Student: The target is a PqqD family protein from Mesorhizobium, possibly a single domain of it: MPLSDVYAVASRDIVFESFDGEAVVLDLSNGKYFGFSDSGSKVWQALSSGVGTEALIRSAAGRIDAAAIEAFITQLVEFGLLAPSSATPLPSFDDLPAALAAASEPLHVSVHDDLADLIIVDPIHEVEEPLGWPAVKQVS

The starting design is a 94-residue minibinder: SNMIKEMKYLLRIAYRGIKFIRKKLKKLKNEEMKKEIKRHVKMIELILKLLERRLEAHMEREGITEEEKEEEKYIYKMLMRLKKEIEKIKKKLQ

Predicted starting complex, target first:
């Protein structure tokens, strides 16, 4: 699959945050969530921000080869986390080469669905909340 | 508002997630299970961060009704309660 010049987060249902430099991504549409290696977290942050693919590959030169980056991007697209974009690619972050050089793990993304039932709420199976949780007010 | 419904949905998910994590903590037996629980904690923290950002954005909108302001206060109170609960869980995982 040919790489796009730039990518964007695939939909509003893809939410993400960084905790001590580690990216965590959740797809609200299906309840899957994703963890990242240290290098994967940096690449996710760059791609989700709109850094151009060419600029990303240049930032990783000598540390992570282009084929590994291409395979990683392909995974993220297949998971539905990123989509090709027509936006103007942004330049890389000033500190991305140093951050990638400091990373100790290869590019990796893990997928987890063990909490999907909690995230995808079915009104028929939502009988009542346990004692100790106040009833959630209905939005008028 | 549609945003208030979404925020209440996020509250519900986070509350149910914390209950689920507490049940697993009572049965914690090994490092693999501990790593799994830590992943669940990070996912709940993500949900709480998303909720906080949406609440802040809603509070800055123009034309907020008094009913919506009461809903914001309720959501804020519950958010703070859940943040305290997740911090207690994180201490037990250290």

What is the site like?

Tutor: It combines a strand surface carrying Val15, Phe19, Leu26 and Tyr33, a hydrophobic helical patch of Leu115, Leu118 and Ile119, and loops bearing Asp114 and Trp133. All structures and outcomes here are computed, not measured. Each step is compared with the best design so far, the working design.

Student: Is the binder predicted to bind better with Tyr15Lys, His40Lys and Tyr76Phe together?

Tutor: No, worse, and the pose shifts. In binder helix 1, Lys15 loses the tyrosine's packing against target Pro130 and Trp133. In helix 2, Lys40 trades hydrogen bonds to target Tyr33 and Asp114 for a salt bridge with Asp114. Position 76, in helix 3, has no lasting contact either way. No single edit can be blamed, and none is kept.

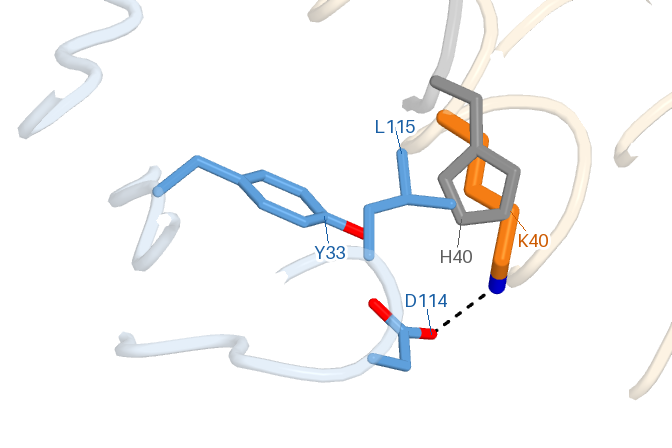
His40Lys beside target Tyr33, Asp114 and Leu115, with the old side chain gray, the new one orange and target residues blue. Throughout, dashed lines are the polar contacts of just the one model drawn; the text counts only contacts that most of the models share.

Student: Is the Leu46Ile variant expected to bind worse than the working design?

Tutor: Yes, worse. Leu46, in binder helix 2, lies across the target's strands, touching Val15, Phe16, Glu17, Phe19, Val24, Val25 and Leu26. Isoleucine loses Val25 and Leu26. It is just as large but branches nearer the backbone, so shape probably matters here. Leucine stays.

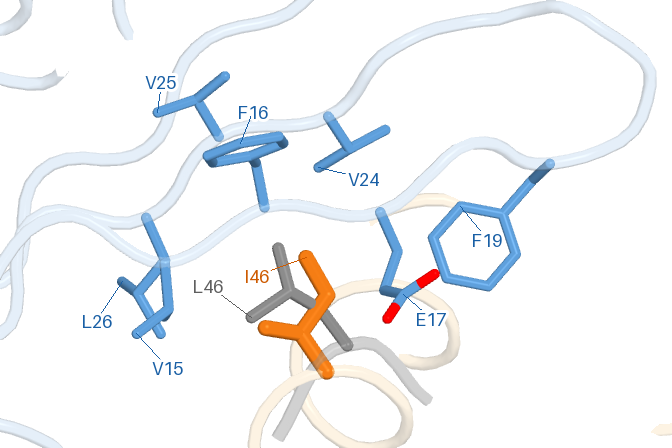
Leu46Ile against the target strands, including Val15, Phe19, Val25 and Leu26.

Student: Is Lys19Met harmful or helpful to the modelled complex?

Tutor: Neither; it is roughly neutral. This helix 1 position has no steady hold on the target as lysine or methionine, so the added hydrophobic surface apparently finds no partner. The edit is not kept.

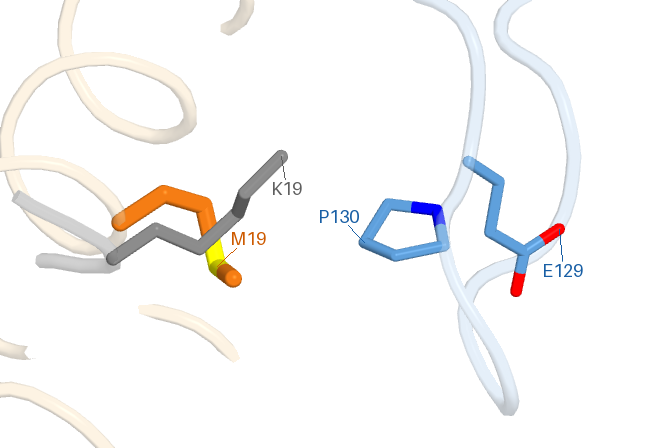
Lys19Met with target Glu129 and Pro130.

Student: Is the Leu46Phe variant predicted to bind less or more avidly than the working design?

Tutor: Far less avidly. The ring loses leucine's contacts with target Phe19 and Val25. Nearby, binder Lys42 comes off target Val24, and binder Ile47 off target Leu26. New contacts elsewhere do not compensate. The ring seems too bulky to let helix 2 settle on the strands, so leucine remains.

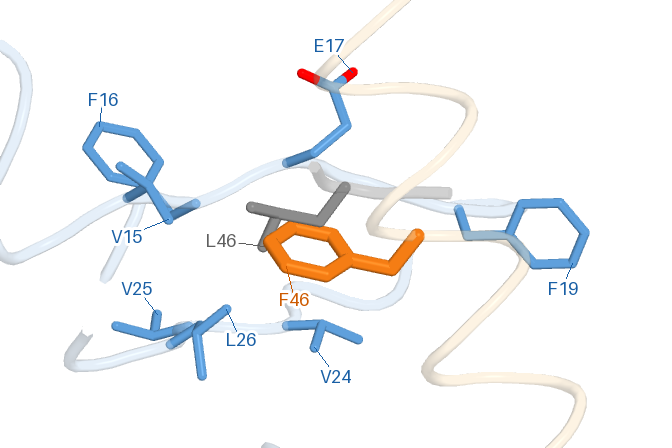
Leu46Phe among target residues including Phe19, Val24, Val25 and Leu26.

Student: Does predicted binding survive Met43Gln, Arg53Trp and Glu67Tyr intact?

Tutor: No, it weakens greatly. In binder helix 2, Met43 rests against target Leu26, Tyr33, Leu115 and Ile119, and Arg53 forms a salt bridge with target Glu17. Glu67, in helix 3, has no regular partner. The variant cannot be placed reliably, so its contacts are unknown. A polar amide in a greasy patch or the lost charge pair could be responsible, but this step cannot separate the edits. All are dropped.

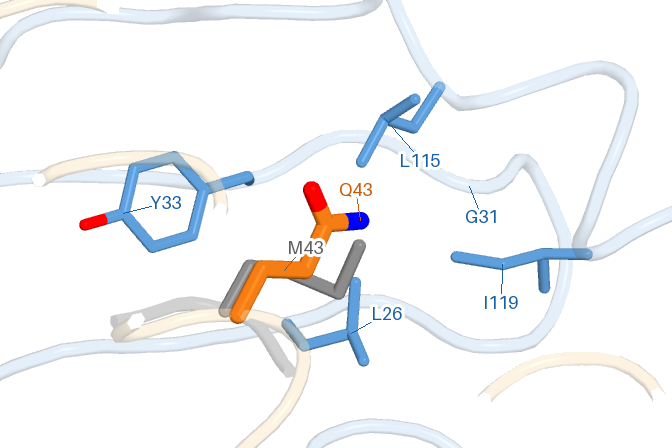
Met43Gln with target Leu26, Tyr33, Leu115 and Ile119.

Student: Do Lys5Phe, Glu6Gln and Glu71Asn give better computed binding?

Tutor: No, worse. In binder helix 1, Lys5 touches target Val139 and Glu6 grazes target Arg12, while Glu71 in helix 3 leans on target Lys137. None of the replacements holds a contact. These peripheral interactions may contribute, though their shares are unclear. The starting design stands.

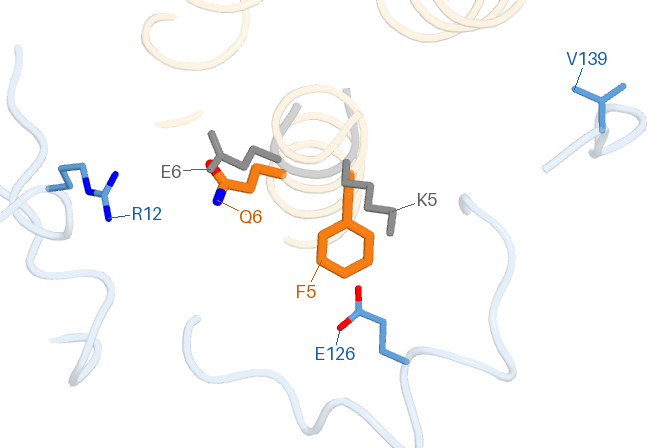
Lys5Phe and Glu6Gln with target Arg12, Glu126 and Val139.

Student: Is the Arg16Tyr variant a worse binder in the predictions?

Tutor: Yes, far worse. In helix 1, tyrosine keeps arginine's contact with target Leu118 and adds Pro130. Elsewhere, though, binder Phe20, Leu46 and Leu82 lose target Leu118, Val25 and Trp133, respectively. Accommodating a rigid ring may disturb packing across the interface. Arginine stays.

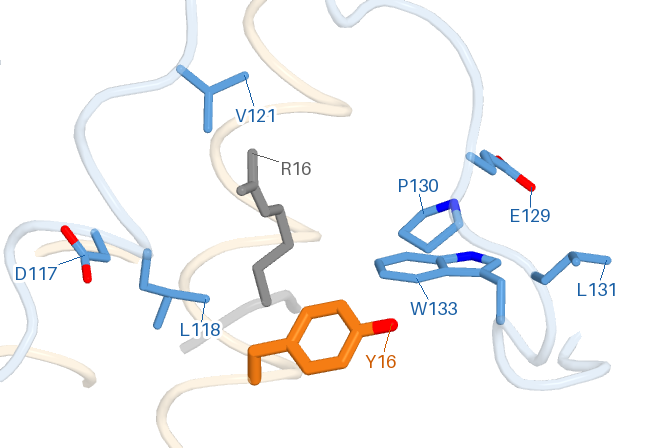
Arg16Tyr with target residues including Leu118, Val121, Pro130 and Trp133.

Student: Does Tyr74Leu harm or help the predicted complex?

Tutor: It harms it. Tyr74, in binder helix 3, hydrogen-bonds to the backbone of target Ala135 and touches Val136. Leucine meets Pro134 instead, and its side chain cannot form that bond. Binder Arg16 also loses target Leu118. Either loss could matter in this design, so tyrosine is retained.

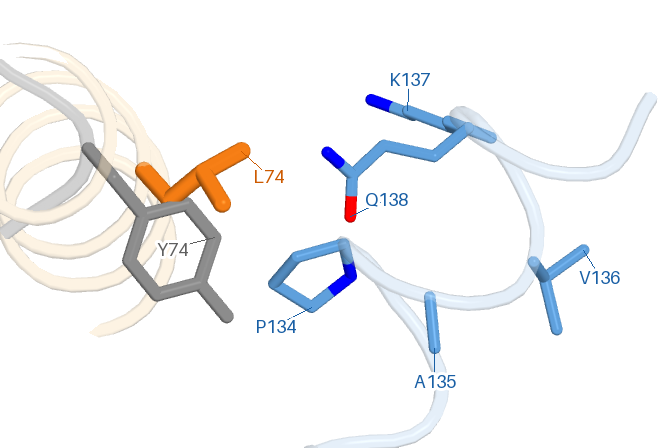
Tyr74Leu beside the target stretch from Pro134 to Gln138.

Student: With Glu71Asn alone, is binding expected to be less or more avid?

Tutor: About equally avid. Asparagine gives up the contact with target Lys137 at no evident cost. That suggests the earlier setback involving this edit owed more to Lys5Phe, Glu6Gln or the combination. The working design is unchanged.

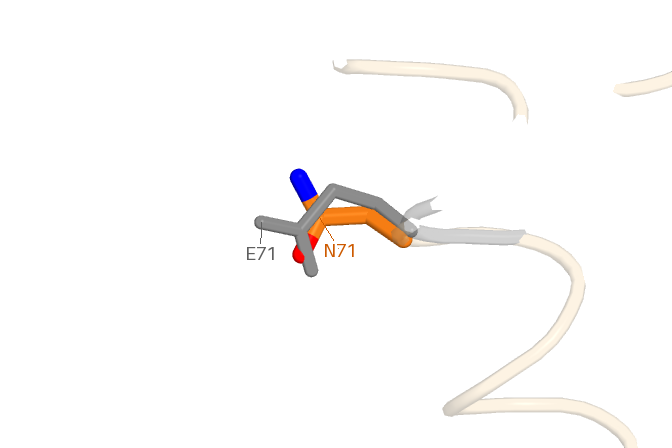
Glu71Asn, with the old binder laid onto the new pose and no target residue close enough to draw.

Student: Does modelled binding survive Leu50Glu intact?

Tutor: Yes, and it improves. Both side chains at this helix 2 position touch target Val15. Elsewhere, binder Leu10 gains target Leu28, and binder Leu11 gains target Trp133. Glutamate may pack with its carbon stem while its charge stays in water, but the local contact does not explain the gain. Leu50Glu enters the working design.

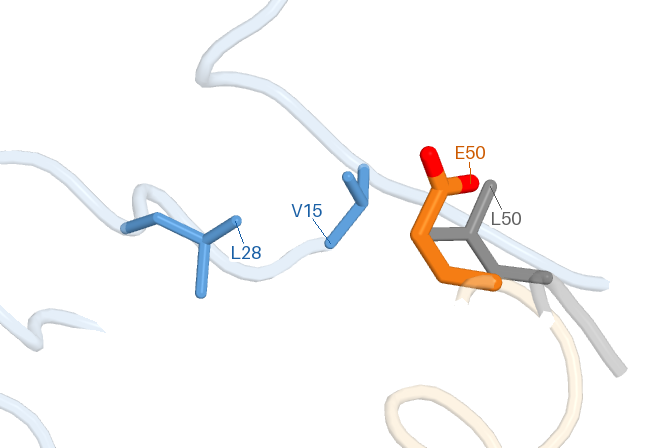
Leu50Glu beside target Val15 and Leu28.

Student: Is that design predicted to bind better with Glu45Met?

Tutor: Yes, better. Position 45, in helix 2, lies against target Phe19 before and after. Methionine's flexible, sulfur-containing chain probably suits an aromatic ring better than a carboxylate, which is costly to shield from water. This edit is carried forward too.

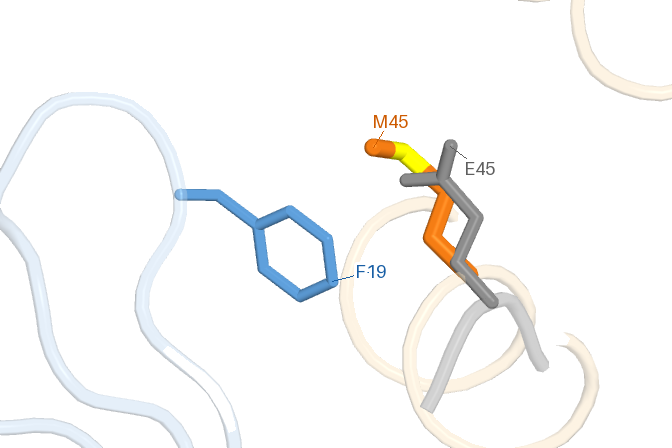
Glu45Met against target Phe19.

Student: Is the Gly17Gln variant computed to bind worse than the working design?

Tutor: Yes, far worse. Gly17, in binder helix 1, only brushes target Leu118. Glutamine packs against it, but binder Arg12 loses its packing and salt bridge with target Glu126. Having no side chain may be what lets the helix approach closely here. Glycine stays.

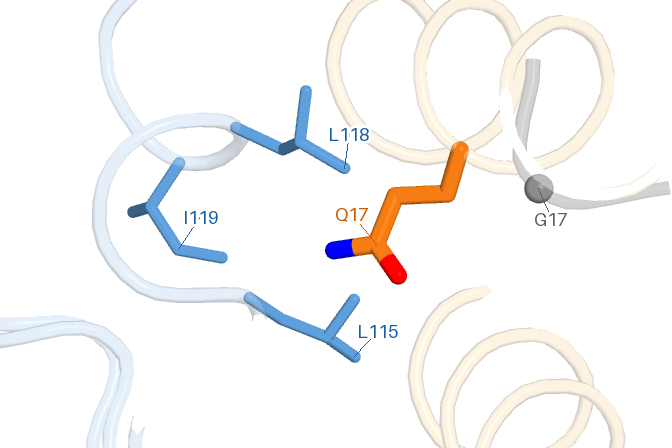
Gly17Gln facing target Leu115, Leu118 and Ile119.

Student: Are Tyr9Arg, His40Asn and Met43Val together harmful or helpful?

Tutor: Helpful, by prediction. In helix 1, Arg9 keeps the hydrogen bond to target Ile119's backbone but loses Val121. In helix 2, Asn40 hydrogen-bonds to target Tyr33 and Asp114, whereas histidine in the working design bonds only to Asp114. The smaller Val43 retains target Tyr33 and Leu115 while releasing Leu26.

Elsewhere, binder Arg12 switches its salt bridge from target Glu126 to Asp122, binder Arg16 bonds to target Val121's backbone, and binder Lys24 pairs with target Asp114. This polar network may explain the gain, but no edit earns the credit alone. All three are kept.

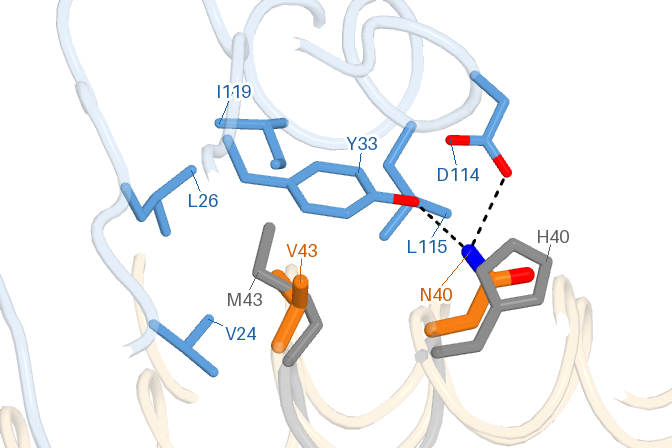
Met43Val and His40Asn with target residues including Leu26, Tyr33, Asp114 and Leu115.

Student: Does the reversal Arg9Tyr make predicted binding less or more avid?

Tutor: It is about equally avid. Tyrosine keeps the bond to target Ile119 and regains Val121, while binder Arg12 and Arg16 lose their new links to target Asp122 and Val121. The preceding gain therefore probably rests on position 40, 43 or both. Arg9 remains.

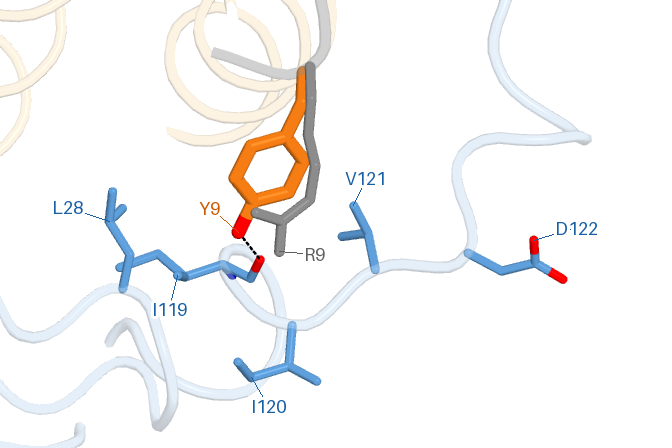
Arg9Tyr with target Leu28 and Ile119 through Asp122.

Student: Does computed binding survive Tyr15Asn?

Tutor: Yes, intact. Binder Tyr15 lies against target Trp133 and Pro134, whereas asparagine merely skims Leu131. The ring seems dispensable in this design, but removing it brings no advantage, so it stays.

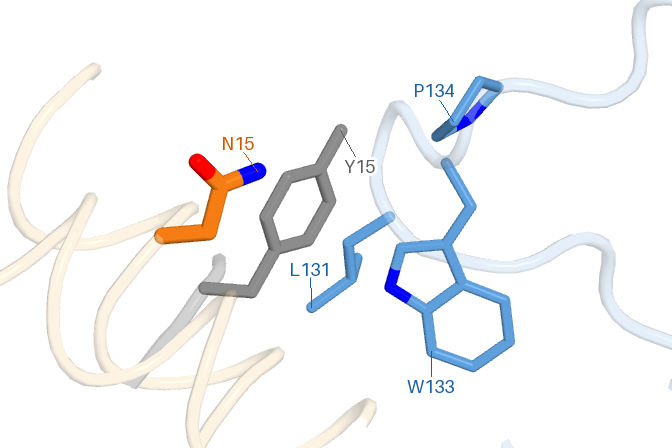
Tyr15Asn near target Leu131, Trp133 and Pro134.

Student: Is the binder expected to bind better with Arg39Leu?

Tutor: No, about the same. In helix 2, leucine keeps arginine's contact with target His112 and adds Val24 and Tyr33. Binder Glu36 no longer sits near the like charge of target Asp114, but binder Arg53 loses a hydrogen bond to target Phe16's backbone. Gains and losses may cancel, and the edit is not adopted.

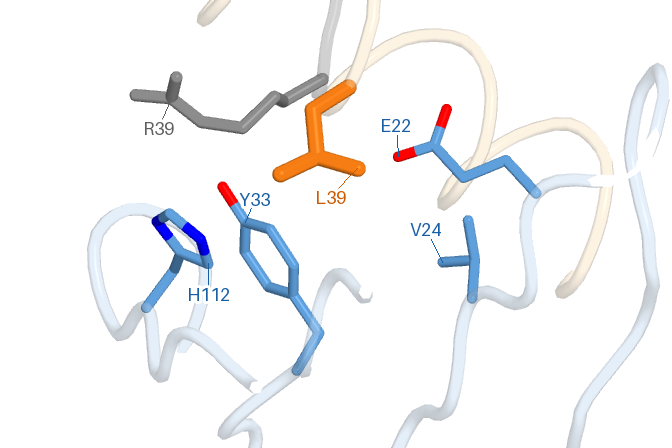
Arg39Leu with target Glu22, Val24, Tyr33 and His112.

Student: On the present working design, does Tyr74Leu give worse predicted binding?

Tutor: No, the two are comparable. Leucine again forfeits the bond to target Ala135, but now reaches Trp133 as well as Pro134. Binder Leu11 gains target Trp133 as binder Leu82 loses it, and binder Tyr15 picks up target Val127. This repacking may offset the missing bond, so an edit's cost can depend on the surrounding sequence. Tyr74 is retained.

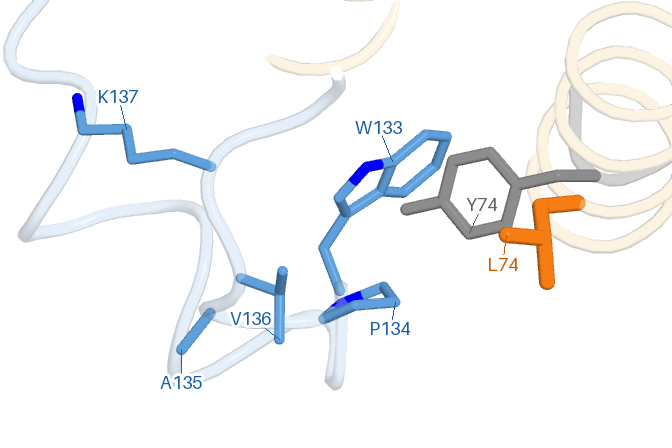
Tyr74Leu beside the target stretch from Trp133 to Lys137.

Student: Which design comes out best overall?

Tutor: The one carrying Tyr9Arg, His40Asn, Met43Val, Glu45Met and Leu50Glu. It is predicted to bind far better than the start, with a confidently modelled interface. Its sequence is: SNMIKEMKRLLRIAYRGIKFIRKKLKKLKNEEMKKEIKRNVKVIMLILKELERRLEAHMEREGITEEEKEEEKYIYKMLMRLKKEIEKIKKKLQ

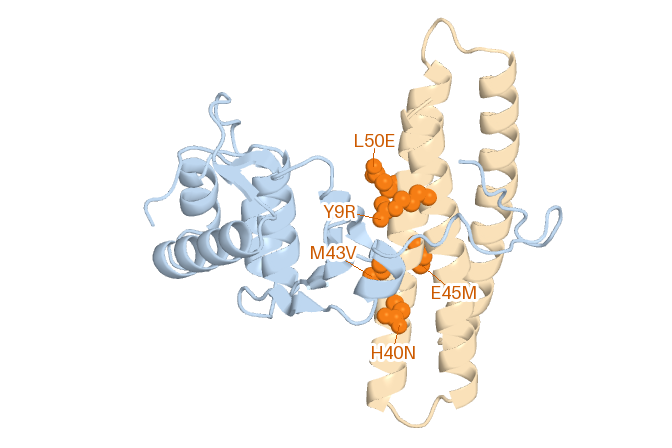
The final complex, with the target pale blue, the binder pale orange and side chains that differ from the start as orange spheres.

Student: What does this target want from a binder?

Tutor: The predictions favor a helix 2 that fits closely on the target's strands, with leucine at binder position 46, methionine over glutamate at 45 beside target Phe19, and glutamate over leucine at 50. Binder Asn40 and Val43 are favored together, supplying hydrogen bonds to target Tyr33 and Asp114 next to compact hydrophobic packing. Binder Lys42 and Arg53 pair with target Glu22 and Glu17, though neither is tested alone.

In helix 1, the predictions favor arginine at 16 and glycine at 17 near target Leu118, while position 9 accepts arginine or tyrosine. Binder positions 15, 19, 39 and 71 tolerate the single edits tried, and tyrosine is the safer choice at 74. They disfavor isoleucine or phenylalanine at 46, tyrosine at 16 and glutamine at 17, even where the new side chain adds a contact of its own.